# Designing a minibinder against a DUF1801 domain-containing protein

Target, a DUF1801 domain-containing protein from the Terrabacteria group: MLATDAFPATFARLRAVLAPLAPSLLVTTDGPDRFSLDAPSSSLYPDGLFCGEARVGKRYVSYHLMPVYVFPDLLDAMSPALARRMQGKSCFNFLGIDDSAVAELEALTAVGLARYRAEGLVG

Starting binder, 63 residues: MSKEAIFEFLERSLIPVELVDNFYKIYEFYKRTGDYDEVFDSYPNKFKPVDIIAFIKFLKKNQ

Predicted starting complex, target first:
Amino acid sequence: MLATDAFPATFARLRAVLAPLAPSLLVTTDGPDRFSLDAPSSSLYPDGLFCGEARVGKRYVSYHLMPVYVFPDLLDAMSPALARRMQGKSCFNFLGIDDSAVAELEALTAVGLARYRAEGLVG
Amino acid sequence: MSKEAIFEFLERSLIPVELVDNFYKIYEFYKRTGDYDEVFDSYPNKFKPVDIIAFIKFLKKNQ
């Protein structure tokens, strides 16, 4: 069984973490391999401000969470298991994903968006 | 993309216009790689992350 056989299911789970945010954000991409959210346009950010994305790549399904790039302190409580999935400053890479990682990403995403709102980054 | 366009972006975004050459280098890096993750990972922490995020969005709009 190829690792990529799990990618559609992994993507669906990561999309489900982001999808509840869509009513208050701008969906800029919504397809079978990519789901992307921006903060709405504002006077300071007339083109919008990238918030997060789930994306099927060649080697991984990636989850991008821009609030942790803007506010790295949000990562202080991250489990070692989730930390091993992180690449760079804002991206988490998965082959498959379990319930524990989904729950952590849900919590991190909620705290991240709350921090965006508190800092005036979501209009 | 011209430096004039980058200068106007910096002014509109309330980013110090003295950084135009720095943002031009970010543009050149993004143009070569086509990957915003590599920009976020590669560029130094002297820039505000929100400014880099906004700049990448501006670059994608002007492709």
């Amino acid at each position: 069984m190829l690792a990529t056989d799990a990618f559609p299911a992994t993507f669906a789970r990561l999309r489900a973490v982001l999808a509840p945010l869509a009513p208050s954000l701008l969906v800029t991409t919504d397809g079978p391999d990519r789901f992307s959210l921006d903060a709405p346009s504002s006077s300071l950010y007339p083109d919008g401000l990238f918030c997060g994305e789930a994306r099927v790549g060649k080697r991984y399904v990636s989850y991008h969470l821009m609030p942790v790039y803007v506010f790295p302190d949000l990562l202080d409580a991250m489990s070692p298991a989730l930390a091993r999935r992180m690449q760079g400053k804002s991206c988490f890479n998965f082959l498959g994903i379990d319930d524990s990682a989904v729950a952590e990403l849900e919590a991190l995403t909620a705290v991240g968006l709350a921090r965006y709102r508190a800092e005036g980054l979501v209009g | 993309m011209s430096k004039e366009a980058i200068f106007e972006f910096l002014e509109r975004s309330l980013i110090p216009v003295e950084l135009v050459d720095n943002f031009y280098k970010i543009y050149e890096f993004y143009k070569r790689t086509g990957d915003y993750d590599e920009v976020f990972d590669s560029y130094p922490n002297k820039f505000k992350p929100v400014d880099i995020i906004a700049f990448i969005k501006f670059l994608k709009k002007n492709q």

The target's site has a hydrophobic centre, L49, F50, M66, Y69 and V70, with a polar rim that includes D38, D47, E53, H64 and K89. The binder covers it with helices 3 and 4, while helix 1 reaches a target loop around P46.

All structures and binding outcomes here are computed estimates, and none has been measured. Each design is compared with the parent sequence, meaning the best one so far.

## Design 1: D35->S + Y36->S + F40->V + K61->M

What follows when two aromatics shrink and two charges go?

Prediction: This is a far poorer predicted binder. In the parent, binder Y36 lies against target F50 and hydrogen-bonds to target E53, binder F40 covers target M66 and Y69, and binder K61 pairs with target D47. The variant has no reliable pose, so lost aromatic packing is only a plausible cause.

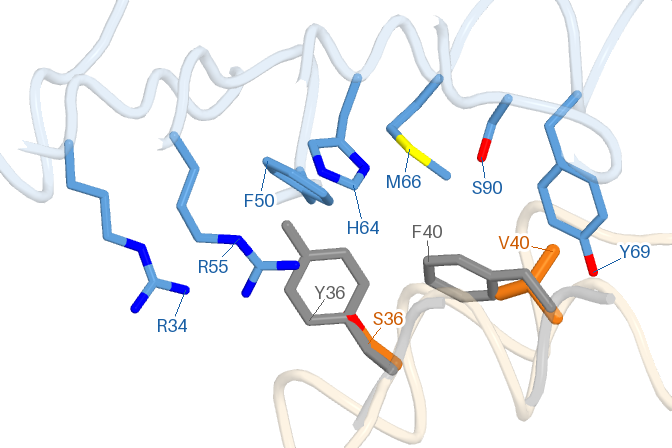
Y36->S + F40->V overlaid on the parent's pose near target F50, M66 and Y69, with old side chains gray, new ones orange and target residues blue. Dashes in these pictures mark polar contacts in a single prediction; the discussion ignores those that don't recur across predictions.

## Design 2: R12->L + Y36->Q + F40->W + K61->L

How does a larger ring at 40 fare alongside a glutamine and two leucines?

Prediction: A large predicted loss follows, and the binder cannot be placed with confidence. Glutamine removes the ring that met target F50, leucine at 61 cannot form a salt bridge with target D47, and tryptophan may crowd target M66 and Y69.

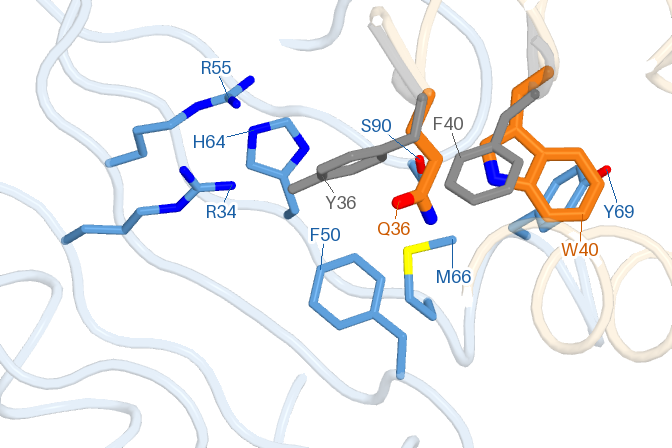
Y36->Q + F40->W overlaid on the parent's pose, beside target F50, M66 and Y69.

## Design 3: Y36->K + D41->E + P49->L + V50->P

What if helix 4's proline shifts one place while helix 3 also changes?

Prediction: Predicted binding is much poorer, with no dependable pose. The parent's P49 and V50 both touch target V70. Moving the proline could distort that turn, and lysine at 36 gives up aromatic contact with target F50.

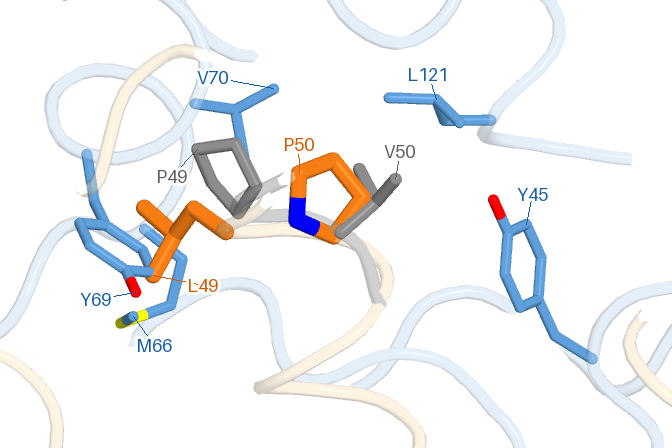
P49->L + V50->P overlaid on the parent's pose, beside target Y69, V70 and L121.

## Design 4: S13->N + L14->K + D37->E + I53->V

What do a longer acid, a smaller central residue and a more polar edge do?

Prediction: They bring a large predicted gain. Binder E37 gives up aspartate's salt bridge to target R55, keeps the hydrogen bond to target H64 and reaches target S90 and C91. Binder N13 rests on target Y45 and hydrogen-bonds to target D47, while K14 loses leucine's contact with target L44.

Binder V53 meets the same hydrophobic residues as isoleucine. Its smaller size may let the helices seat better, though no mutation is isolated. This becomes the parent sequence.

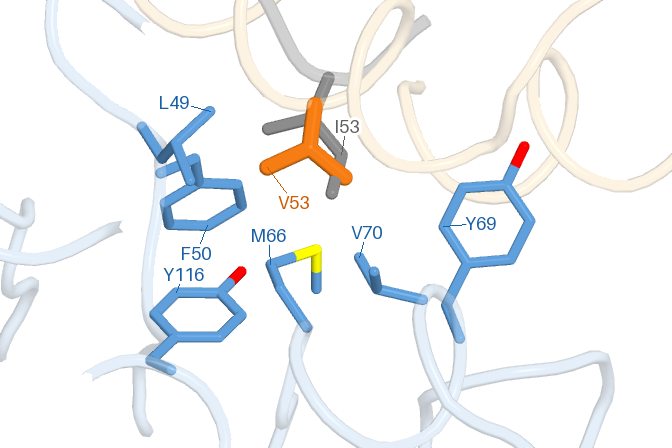
I53->V among target L49, F50, M66 and Y69.

## Design 5: F40->G + V53->I

What happens with no side chain at 40 and isoleucine back at 53?

Prediction: The result is a much poorer predicted binder. Binder F40 covered target M66, Y69 and S90, whereas glycine only grazes Y69. Binder I53 keeps valine's partners. The missing ring and glycine's flexibility are likely costs, but isoleucine may contribute.

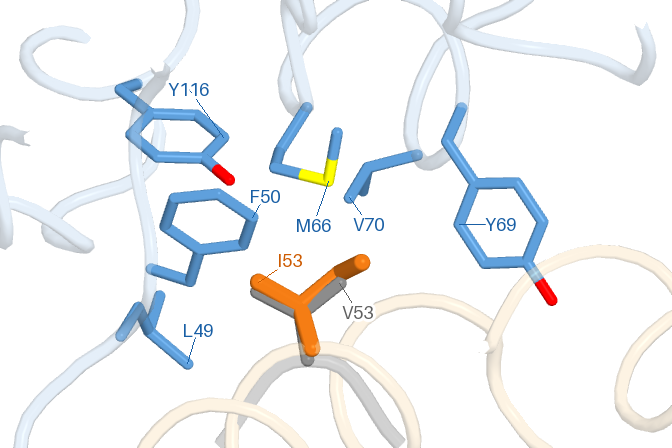
V53->I facing target L49, F50, M66 and Y69.

## Design 6: R12->D + F40->Y

How do a reversed charge and an added hydroxyl fare?

Prediction: The predicted loss is large, and no trustworthy pose emerges. In this parent, binder R12 forms a salt bridge with target D47, which aspartate would probably repel. Tyrosine may also bury a polar group near target M66.

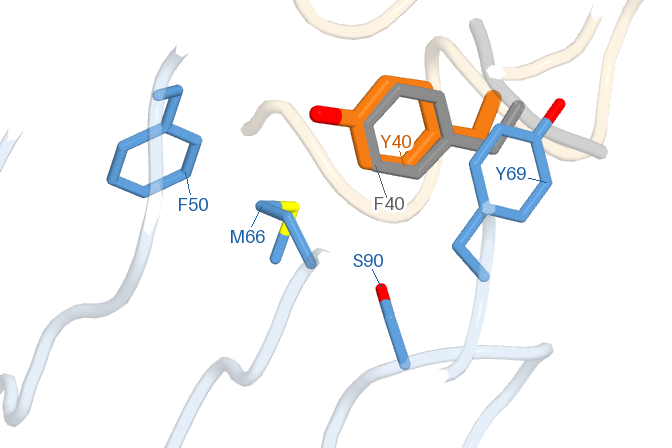
F40->Y near target M66, Y69 and S90.

## Design 7: E11->K + N13->S + D51->F + V53->I

What if two binder acids are replaced and positions 13 and 53 revert?

Prediction: This design is a far poorer predicted binder, and its placement is uncertain. The parent's D51 hydrogen-bonds to target Y45, which a phenylalanine side chain cannot do. Serine at 13 may also fall short of target D47.

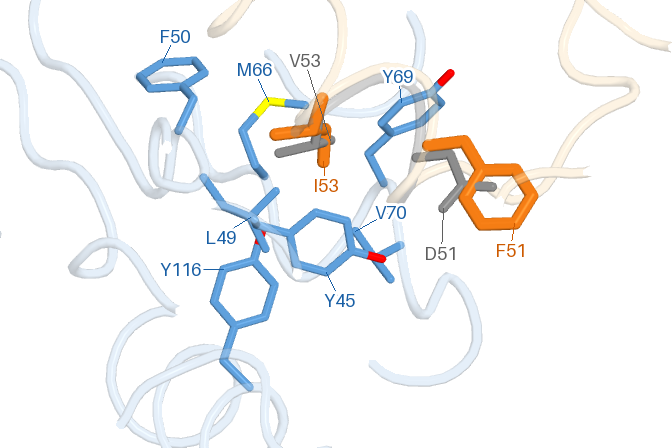
D51->F + V53->I with target Y45, L49, F50 and M66.

## Design 8: N45->K + K60->R

What comes of lysine at 45 and arginine at 60?

Prediction: The pair makes a better predicted binder. Binder K60 only brushed the target, but R60 lies on target F50 and forms a salt bridge with target E53, despite the positive target R34 nearby. Arginine's flat, charged end suits a ring beside an acid. Binder K45 makes no lasting contact, so R60 is the likelier cause. Both mutations carry forward.

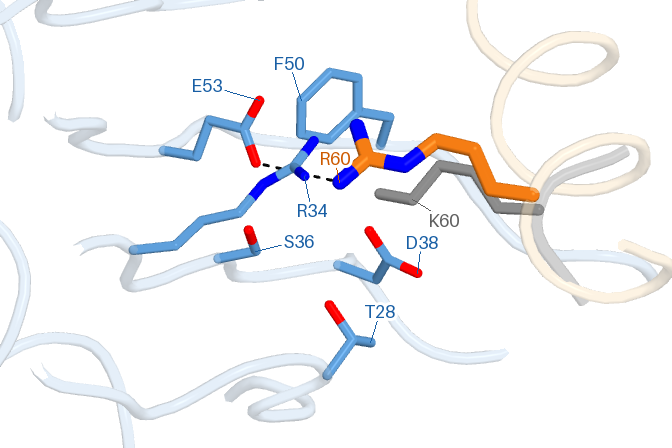
K60->R beside target R34, F50 and E53.

## Design 9: F40->I + P44->G + K57->G + K61->R

How does the interface respond to two glycines, an isoleucine and an arginine?

Prediction: There is a predicted gain. Binder I40 still covers target M66 and Y69, and the backbone of binder G44 hydrogen-bonds to target Y69, perhaps because proline no longer constrains it. Binder G57 surrenders lysine's packing and its salt bridge to target D38, but R61 takes over that bridge and bonds to the backbone of target D47. All four mutations enter the parent sequence.

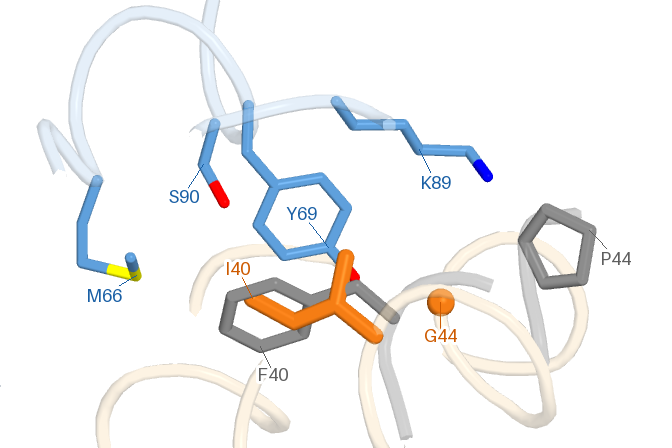
F40->I + P44->G near target M66, Y69 and K89.

## Design 10: R12->S + I56->W

What does a small residue at 12 do alongside a bulky one at 56?

Prediction: Together they give a large predicted loss. Binder W56 extends beyond target F50 to M66 and Y69. However, S12 loses the salt bridge to target D47, and binder N13 and K14 lose their bonds to the target loop's backbone. Added central bulk may come at the expense of the edge.

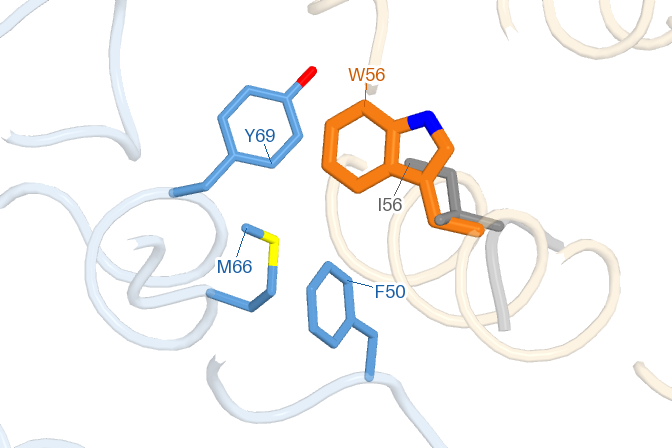
I56->W against target F50, M66 and Y69.

## Design 11: R12->V + R60->Y

What if two arginines become neutral?

Prediction: The variant is a poorer predicted binder. Binder V12 touches target P46 instead of pairing with target D47. Binder Y60 stays on target F50 and hydrogen-bonds to target R34 and E53, but these contacts apparently do not replace the lost salt bridges.

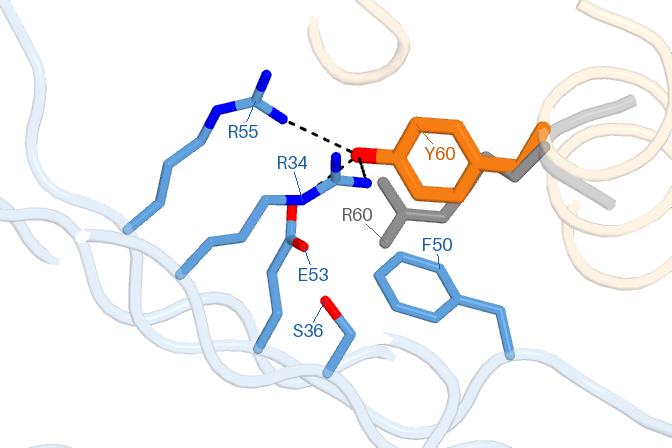
R60->Y beside target R34, F50 and E53.

## Design 12: N13->S + K14->L + I40->F + V53->I

How do four starting residues fare in the present parent sequence?

Prediction: Restoring them causes a large predicted loss. Binder positions 13 and 14 lose their hydrogen bonds to target D47 and S43. Binder F40 and I53 still meet target M66 and Y69, but the bond from binder G44 to Y69 disappears, suggesting that the larger residues alter how helix 3 sits.

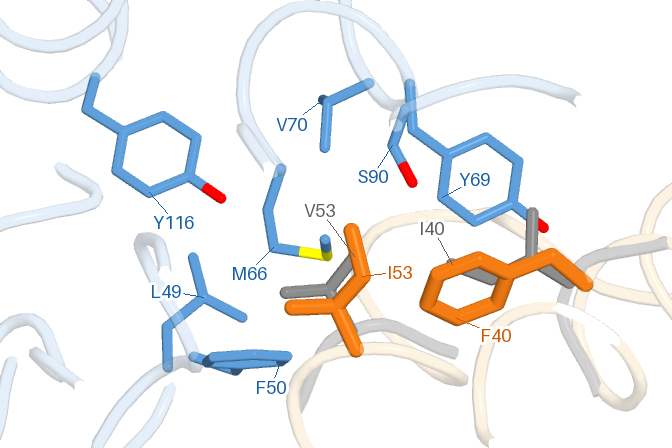
I40->F + V53->I among target L49, F50, M66 and Y69.

## Design 13: I40->M + V50->Y + A54->F + R61->S

What follows from new aromatics on helix 4, with methionine at 40 and serine at 61?

Prediction: Binding is predicted to be far poorer, without a reliable pose. The parent's compact V50 and A54 both sit against target Y45, where rings may not fit. Serine also cannot keep arginine's salt bridge to target D38.

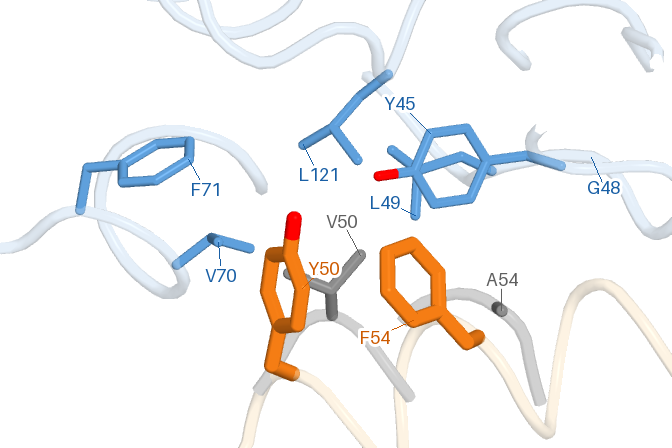
V50->Y + A54->F near target Y45, L49 and L121.

## Design 14: Y36->R + E37->R + K45->R + I56->M

What happens when helix 3 turns arginine-rich and position 56 becomes methionine?

Prediction: A much poorer predicted binder results. Binder R36 finds a salt bridge with target D38, but the hydrogen bonds from positions 36 and 37 to target E53, H64 and S90 vanish. Binder R45 sits near the like charge of target K89, while M56 stays on target F50. The broken polar network is a likely cause.

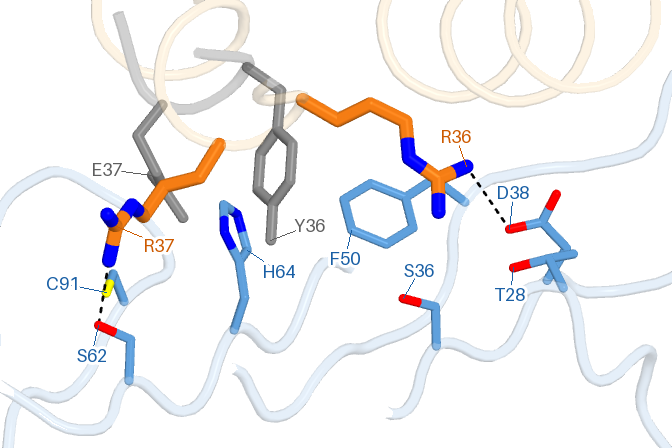
Y36->R + E37->R with target D38, F50, H64 and C91.

## Design 15: N13->A + K14->L + I40->F + V53->I

How does alanine at 13 combine with the starting residues at 14, 40 and 53?

Prediction: As in design 12, the predicted loss is large. Binder A13 keeps contact with target Y45, but positions 13 and 14 lose their hydrogen bonds. With F40 and I53 in the binder, its G44 again lets go of target Y69.

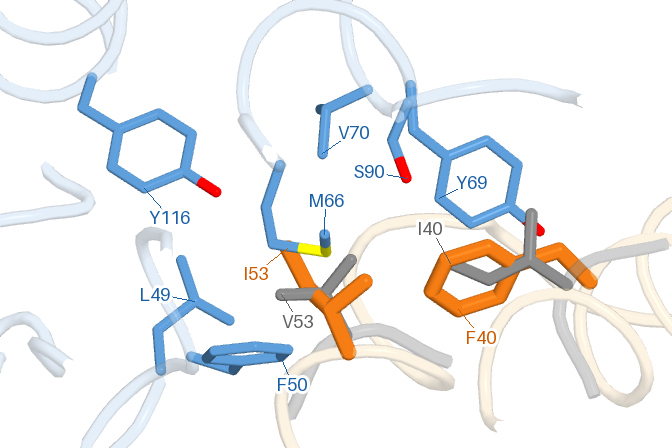
I40->F + V53->I facing target L49, M66, Y69 and V70.

## Design 16: N13->A + D41->E + Y43->F + I52->L

What does alanine at 13 do among three conservative mutations?

Prediction: Predicted binding is essentially unchanged, and the parent sequence stays. Binder A13 loses the hydrogen bonds to target D47 but still touches target Y45. Binder positions 41 and 43 had little or no contact, and L52 only skims target Y69. Asparagine at 13 thus seems dispensable, which points to positions 14, 40 or 53 in design 15.

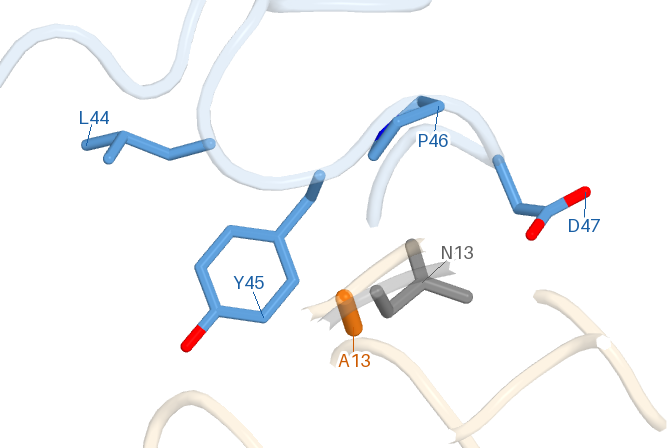
N13->A beside target Y45, P46 and D47.

## Design 17: P49->L + F58->L

What do two leucines in helix 4 do?

Prediction: They produce a far poorer predicted binder. Binder L49 meets target Y69 and V70 just as proline did, and binder F58 had hardly reached the target. Binder K14 and K45 lose peripheral contacts, but they also did in design 16, so the contacts do not explain this result.

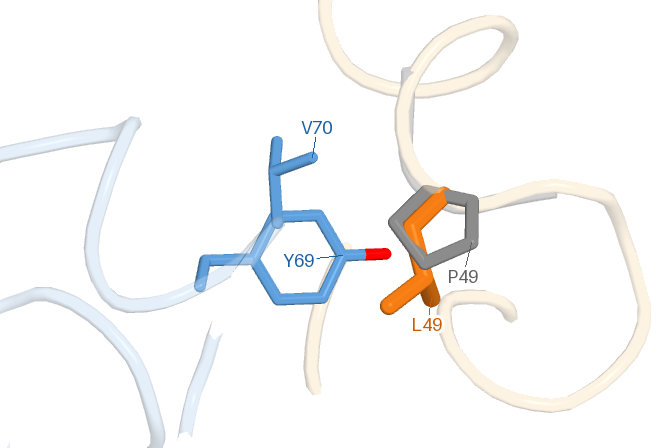
P49->L against target Y69 and V70.

## Design 18: Y36->F + A54->M

What if position 36 drops its hydroxyl while 54 grows?

Prediction: The outcome is a large predicted loss. Binder F36 keeps most of the ring's packing but cannot hydrogen-bond to target E53 and H64. Binder M54 reaches target L49, while binder N13 and D51 lose hold of target Y45. The missing hydroxyl, crowding at Y45, or both could be responsible.

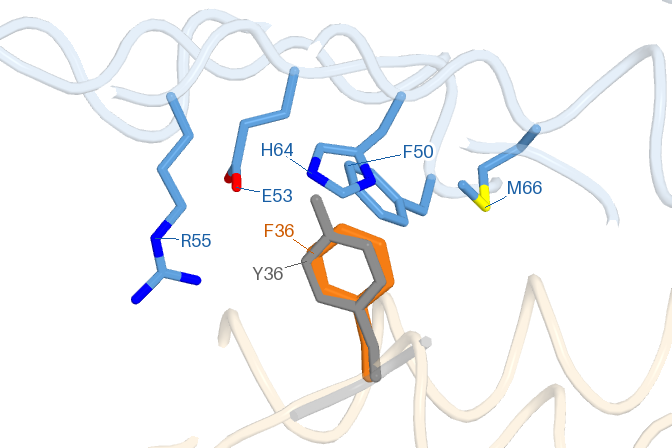
Y36->F among target F50, E53, H64 and M66.

## Design 19: E37->L + R61->K

How do a hydrophobic residue at 37 and lysine at 61 fare?

Prediction: This is a poorer predicted binder. Binder K61 preserves arginine's bonds to target D38 and D47. Binder L37 touches target Q87 and C91 but loses the hydrogen bonds to target H64 and S90, making it the likelier cause.

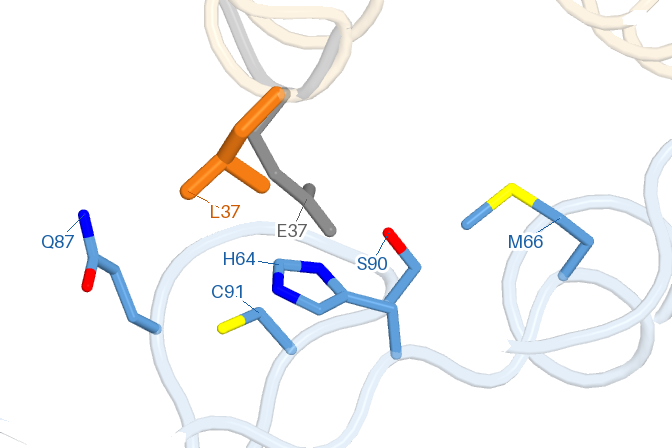
E37->L near target H64, Q87, S90 and C91.

## The resulting binder

Design 9 is the best overall and a far better predicted binder than the start. It combines the mutations of designs 4, 8 and 9.

Final sequence: MSKEAIFEFLERNKIPVELVDNFYKIYEFYKRTGDYEEVIDSYGKKFKPVDIVAFIGFLRRNQ

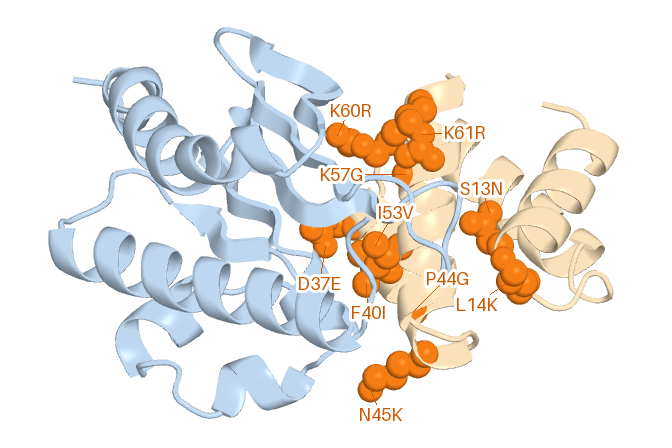
The final complex, with the target pale blue, the binder pale orange and side chains that differ from the start as orange spheres.

## What this target wants from a binder

At the centre, the predictions favor compact hydrophobic side chains: binder I40 and V53 over target M66 and Y69, binder I56 on target F50, and binder V50 and A54 against target Y45. They also favor keeping binder G44 and P49 beside target Y69.

At the rim, they favor matched polar groups. Binder Y36 offers a ring to target F50 and a hydroxyl to target E53 and H64, while binder E37 bonds to target H64 and S90. Binder R12, R60 and R61 pair with target D47, E53 and D38, respectively.

The predictions argue against enlarging the central residues, stripping the side chain from position 40, or removing the hydrogen bonds at 36 and 37 and the arginine at 12. Because every design changes several residues, these preferences are inferred from combinations.